Student: The target is a bacterial SCP2 sterol-binding domain-containing protein: MRRSTTPMATQYHCTIADETIAVQLGKHEKPSITISMNESDYLDMINGKLNGQMAFMTGKLKIAGDMGLALKLQSLFKSRVGGTPATTVQQVIDGMAENFNKDASKGLNAIYQFDLA

The starting nanobody is: QVQLQESGGGLVQAGDSLRLSCAASGRTSDILVVGWFRQAPGKEREFVAGIMSINGASHYADFVKGRFTISRDNVKNTVYLQMNSLKPEDTAVYYCAARVYRRGGGTGSKYDYWGQGTQVTVSS

Modelled complex:
Amino acid sequence: MRRSTTPMATQYHCTIADETIAVQLGKHEKPSITISMNESDYLDMINGKLNGQMAFMTGKLKIAGDMGLALKLQSLFKSRVGGTPATTVQQVIDGMAENFNKDASKGLNAIYQFDLA
Amino acid sequence: QVQLQESGGGLVQAGDSLRLSCAASGRTSDILVVGWFRQAPGKEREFVAGIMSINGASHYADFVKGRFTISRDNVKNTVYLQMNSLKPEDTAVYYCAARVYRRGGGTGSKYDYWGQGTQVTVSS
Repeated sequence: MRRSTTPMATQYHCTIADETIAVQLGKHEKPSITISMNESDYLDMINGKLNGQMAFMTGKLKIAGDMGLALKLQSLFKSRVGGTPATTVQQVIDGMAENFNKDASKGLNAIYQFDLA
Repeated sequence: QVQLQESGGGLVQAGDSLRLSCAASGRTSDILVVGWFRQAPGKEREFVAGIMSINGASHYADFVKGRFTISRDNVKNTVYLQMNSLKPEDTAVYYCAARVYRRGGGTGSKYDYWGQGTQVTVSS
């Protein structure tokens, strides 16, 4: 009855301030915004196979909090299209600092919570 | 809270164009997304196009293939679906729907407000 292949849920958060990013596993107590999606859809979005706004419009990506912060997210990281696709969330997390677009983050002070199932 | 009324449907020939309108009233400042959906007989309702209120960004289902354009007039609180190069396969009831800020019981926002639909029939 219980699923032998139940995916491990991944929770992580990004603290963005002073044009820097810090990424930590787990749940933040007071995030500015929470983004929720299935892990496979998340990877498709990161790899450019699923447009983020389309994912939101169709319900694959859910938002709790400020929609403006969600829209800003698309500019905060370099695209992985044309590079090696990520196959795990950990690979995405490991590369976030390198892919972070500090210029796009000017004036941003926010905590992005990701709840992936 | 939000009311939606579609118009502009009708009977046309393949290759023709139609423009659908979705007039919104009520608490229109709460609208986050306006989407167009369609339902053909015996099929499930499917997403056609959507437009975000905050920045006007629009997105389309793959079957649209550049034939349809969604747009809005914020003064009139009206969203349009311009449908060009219509095919018999486009025959359906077309619905506009709205998602609003701070909706959804634990699942995030859904399309909670729907129009009554307008019939589009495309003959060969």

Every structure and binding outcome here is a computed prediction, not a measurement.

Numbering sequentially along each chain, what does the binder mutation V33→T in CDR1 do?

Tutor: Predicted binding is weaker, so the starting design remains the parent. V33 rests against target M57, whereas the threonine candidate has no reliable pose. Swapping a methyl for a hydroxyl probably suits this nonpolar contact poorly.

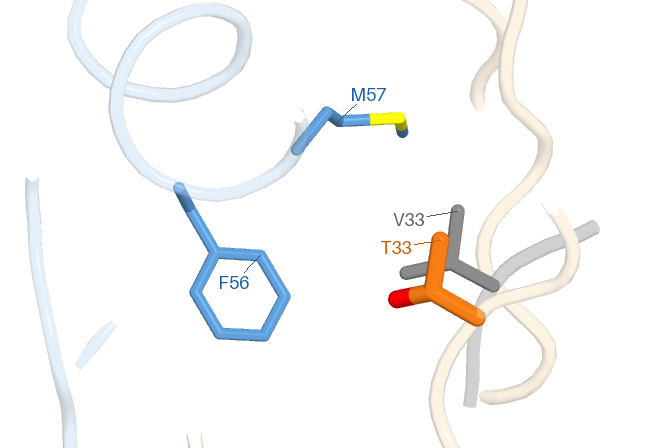
V33→T with target F56 and M57, showing the old side chain in gray, the new in orange and target residues in blue. Each close-up shows one of several predicted models, with close polar atoms joined by dashes; only those that persist from model to model count as bonds in the text.

Student: What about G108→S in CDR3?

Tutor: It ranks about level, and the parent stays. Glycine has no consistent contact, and serine only grazes target F56. Elsewhere, binder H59 loses its hydrogen bond to target N51, apparently at little cost.

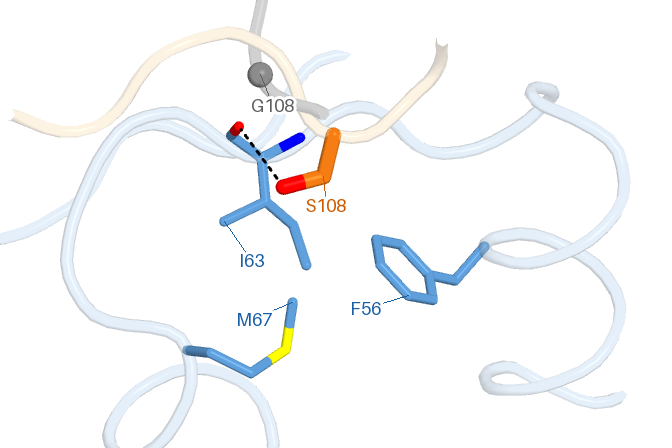
G108→S with target F56, I63 and M67, the old binder overlaid on the new pose.

Student: And R99→L with G105→A, both in CDR3?

Tutor: Predicted binding is much stronger, and this candidate becomes the parent. Leucine gives up arginine's hydrogen bond to the backbone of target F56 but still lies against that residue, plausibly a good nonpolar match. A105 brushes target A64.

Binder T107 gains a backbone-to-backbone hydrogen bond with target I63, and binder Y111 settles against target M57. Meanwhile, binder M52 and H59 lose contacts with target Q53 and N51, respectively. The loop may fit better overall, but neither mutation can take sole credit.

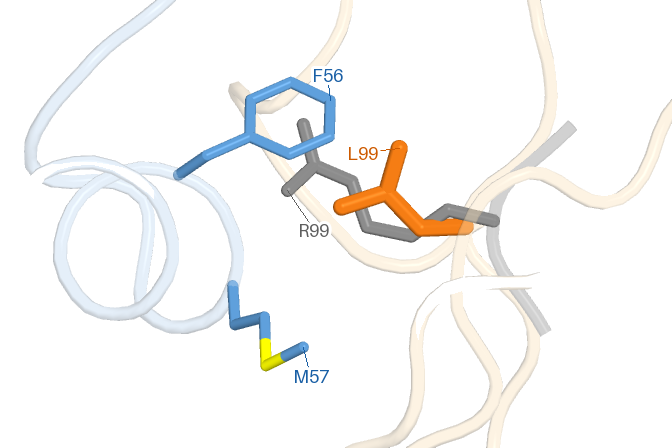
R99→L with target F56 and M57.

Student: How does N55→Q in CDR2 fare with Y111→P in CDR3?

Tutor: It ranks far below the parent. Position 55 loses its faint contact with target Q53. Proline still meets target M57 but cannot donate tyrosine's hydrogen bond to that backbone. The pose shifts, with binder F47 and M52 leaving M57 and binder F37 moving onto it. The missing bond is a plausible cause, though the effects are not separated.

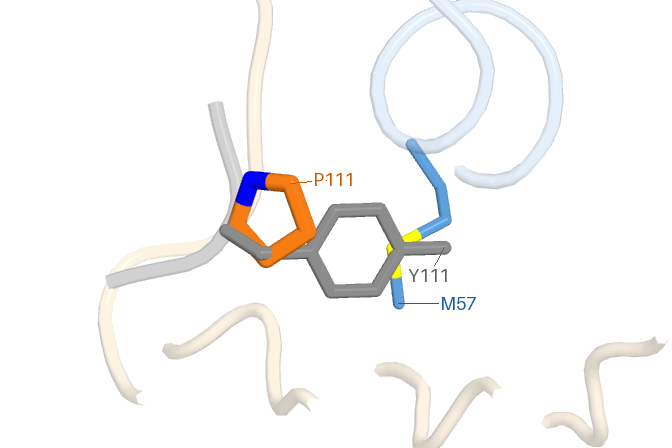
Y111→P with target M57, the old binder overlaid on the new pose.

Student: What happens with G50→H and H59→R in CDR2?

Tutor: Predicted binding is far weaker. In the parent, G50 just reaches target M57, while H59 hydrogen-bonds to target Q53 and lies against Q53, M54 and M57. The candidate docks differently: H50 hydrogen-bonds to target D18 and T20, and R59 forms a salt bridge with D18. The larger residues may not fit the original site, and new polar contacts do not guarantee a better interface.

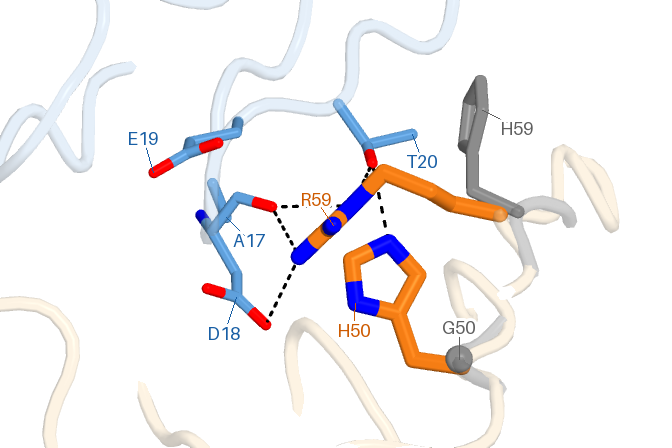
H59→R and G50→H with target A17, D18, E19 and T20, the old binder overlaid on the new pose.

Student: What does G108→F do in CDR3?

Tutor: The ranking hardly moves, so glycine stays. In this parent it skims target F56, G59, L61 and K62, whereas phenylalanine leans on target I63. That looks like an even trade.

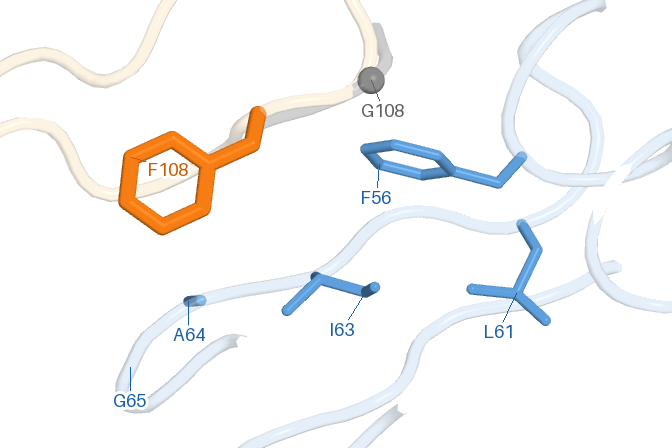
G108→F with target F56, L61, I63, A64 and G65.

Student: And Y101→A in the same loop?

Tutor: Predicted binding is essentially unchanged, and the parent stands. Tyrosine lies against target M67 and alanine loses that contact, suggesting that it contributes little.

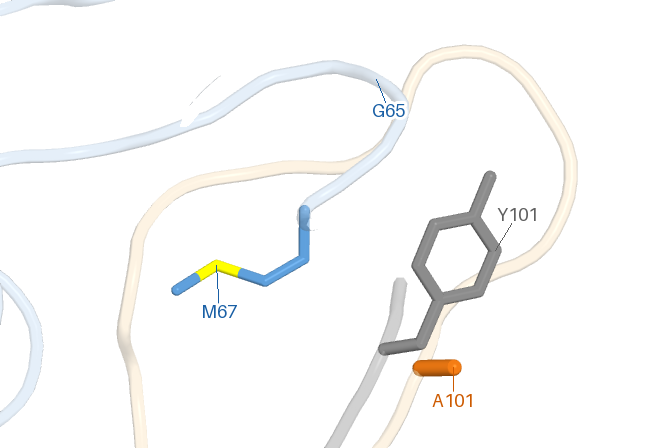
Y101→A with target G65 and M67.

Student: What about Y101→W?

Tutor: This also ranks alongside the parent and is not kept. Tryptophan preserves the contact with target M67, and binder L32 joins it there. Neither removing nor enlarging the ring seems to matter much.

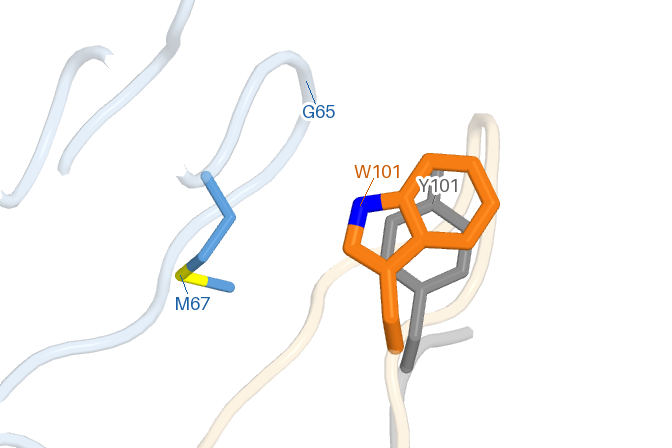
Y101→W with target G65 and M67.

Student: How do S109→R and Y111→I in CDR3 fare?

Tutor: The candidate ranks far lower. The parent's S109 sits against target K62, and Y111 hydrogen-bonds to the backbone of target M57. With no dependable pose for the candidate, only chemistry offers clues: arginine may repel the lysine, and isoleucine's side chain cannot form a hydrogen bond.

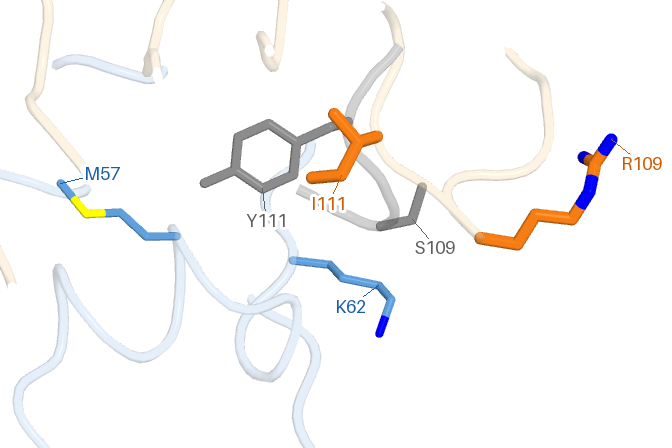
S109→R and Y111→I with target M57 and K62, the candidate overlaid on the parent's pose.

Student: Suppose N55→R in CDR2 comes with L99→F in CDR3?

Tutor: Predicted binding is weaker. Arginine loses the light touch on target Q53, while phenylalanine meets target F56 as leucine does. The pose shifts, and binder T107 loses its backbone bond with target I63. The bulkier ring might displace the loop, but either mutation could be responsible.

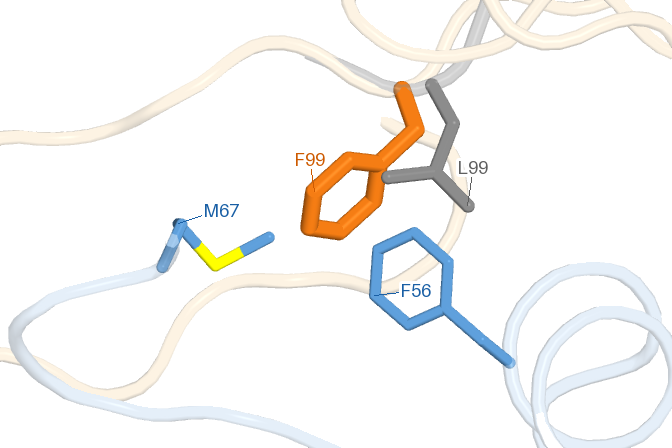
L99→F with target F56 and M67.

Student: What about G50→V with H59→L in CDR2?

Tutor: That pair ranks far lower. No trustworthy pose replaces the parent's contacts with target Q53, M54 and M57. Leucine cannot reproduce histidine's hydrogen bond to Q53, and valine may crowd M57. Both candidates that enlarge binder G50 also replace H59, so the two explanations remain entangled.

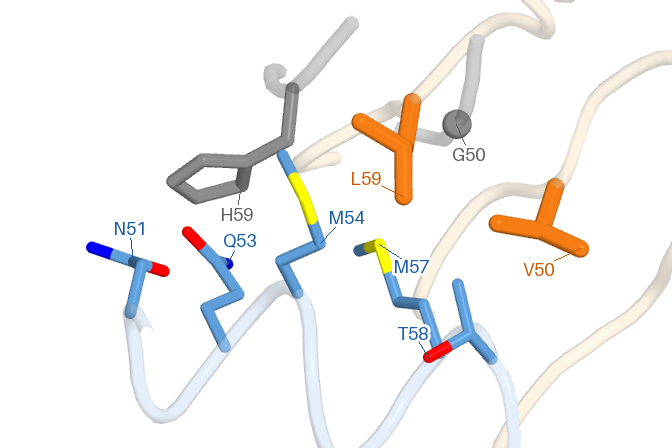
H59→L and G50→V with target N51, Q53, M54, M57 and T58.

Student: And G106→L in CDR3?

Tutor: It ranks higher and becomes the parent. Glycine only grazes target I63, whereas leucine rests against target K62. Lysine has a long hydrocarbon stem beneath its charge, which may give leucine a useful nonpolar surface.

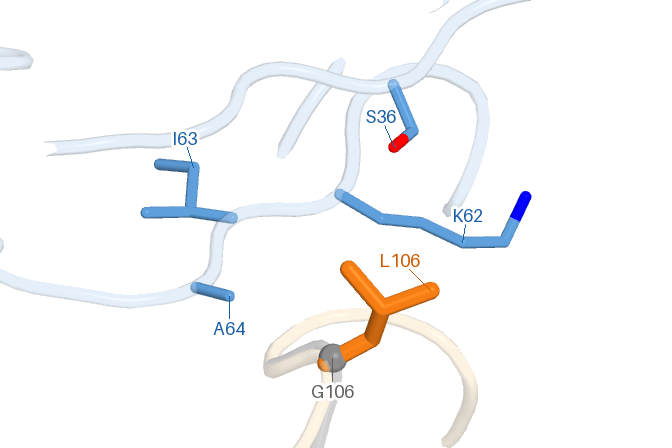
G106→L with target S36, K62, I63 and A64.

Student: What does V33→E do in CDR1?

Tutor: Predicted binding is much weaker. In this parent, valine nestles against target F56 and M57, but the glutamate candidate cannot be placed with confidence. Burying a charge there is probably costly. Together with the threonine result, this suggests a need for a nonpolar side chain.

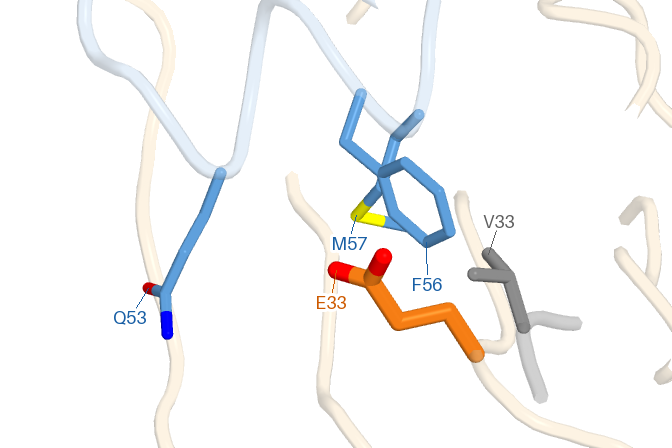
V33→E with target Q53, F56 and M57.

Student: How about N55→D in CDR2 with S109→G in CDR3?

Tutor: Predicted binding is stronger, and both mutations enter the parent. Aspartate turns a glancing contact with target Q53 into a hydrogen bond. Glycine trades serine's contact with target K62 for a backbone-to-backbone hydrogen bond with target F56, perhaps because its flexibility allows a closer approach. Binder M52 also regains target Q53, and binder L106 extends onto target S36 and I63. The gain belongs to the pair.

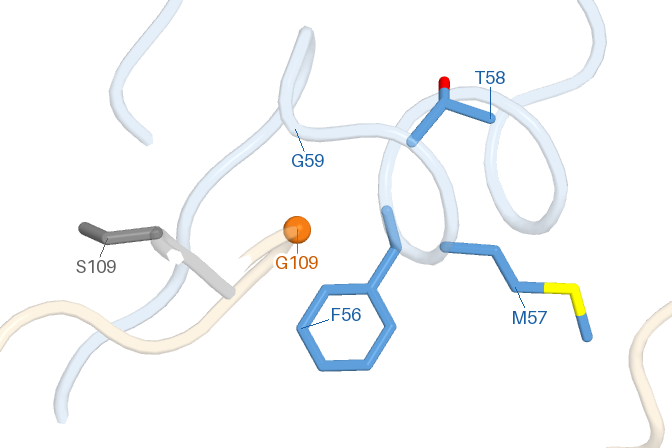
S109→G with target F56, M57, T58 and G59, the old binder overlaid on the new pose.

Student: What happens with L106→I and G109→L in CDR3?

Tutor: The candidate ranks lower, and the parent stays. L106 spans target S36, K62, I63 and A64, while isoleucine keeps only K62. Leucine at 109 also meets K62 but loses the backbone bond to target F56, and binder L32 comes off F56. Branching near the backbone at 106, bulk at 109, or both may spoil the fit.

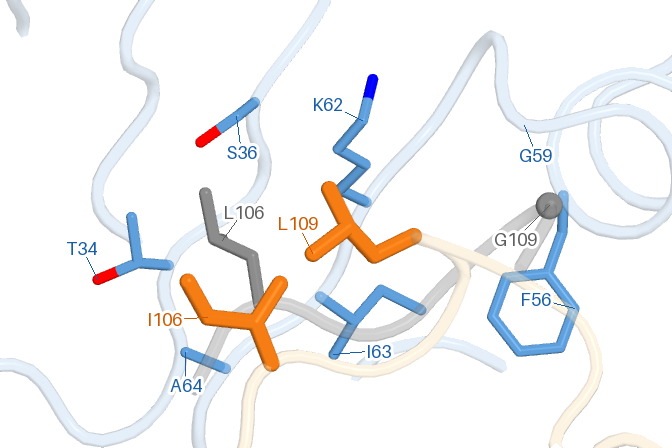
L106→I and G109→L with target S36, F56, K62, I63 and A64.

Student: Which design ranks highest overall?

Tutor: The one carrying N55→D, R99→L, G105→A, G106→L and S109→G. It ranks far above the start, with a confidently predicted interface.

Its sequence is: QVQLQESGGGLVQAGDSLRLSCAASGRTSDILVVGWFRQAPGKEREFVAGIMSIDGASHYADFVKGRFTISRDNVKNTVYLQMNSLKPEDTAVYYCAALVYRRGALTGGKYDYWGQGTQVTVSS

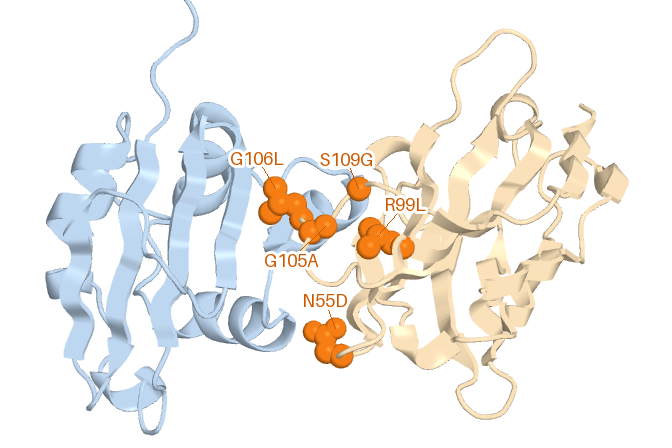
The whole final complex, with the target pale blue, the binder pale orange and side chains that differ from the start as orange spheres.

Student: So what does this target want from a binder?

Tutor: The predictions favor nonpolar cover over the target's helical M54, F56 and M57, supplied by binder L32, V33, F47, M52 and L99. Beside that patch, binder D55 and H59 offer hydrogen bonds to target Q53.

They also favor a CDR3 that hydrogen-bonds to the target's backbone: binder T107 to strand residue I63, G109 to F56, and Y111 to M57. Leucine at binder 106 covers the target's strand surface around K62, while binder 101 and 108 tolerate the substitutions tried.

In the binder, the predictions argue against polarity or charge at 33. Less certainly, because those mutations come in pairs, they disfavor bulk at 50 or 109, a ring at 99, isoleucine at 106, and replacing H59 or Y111.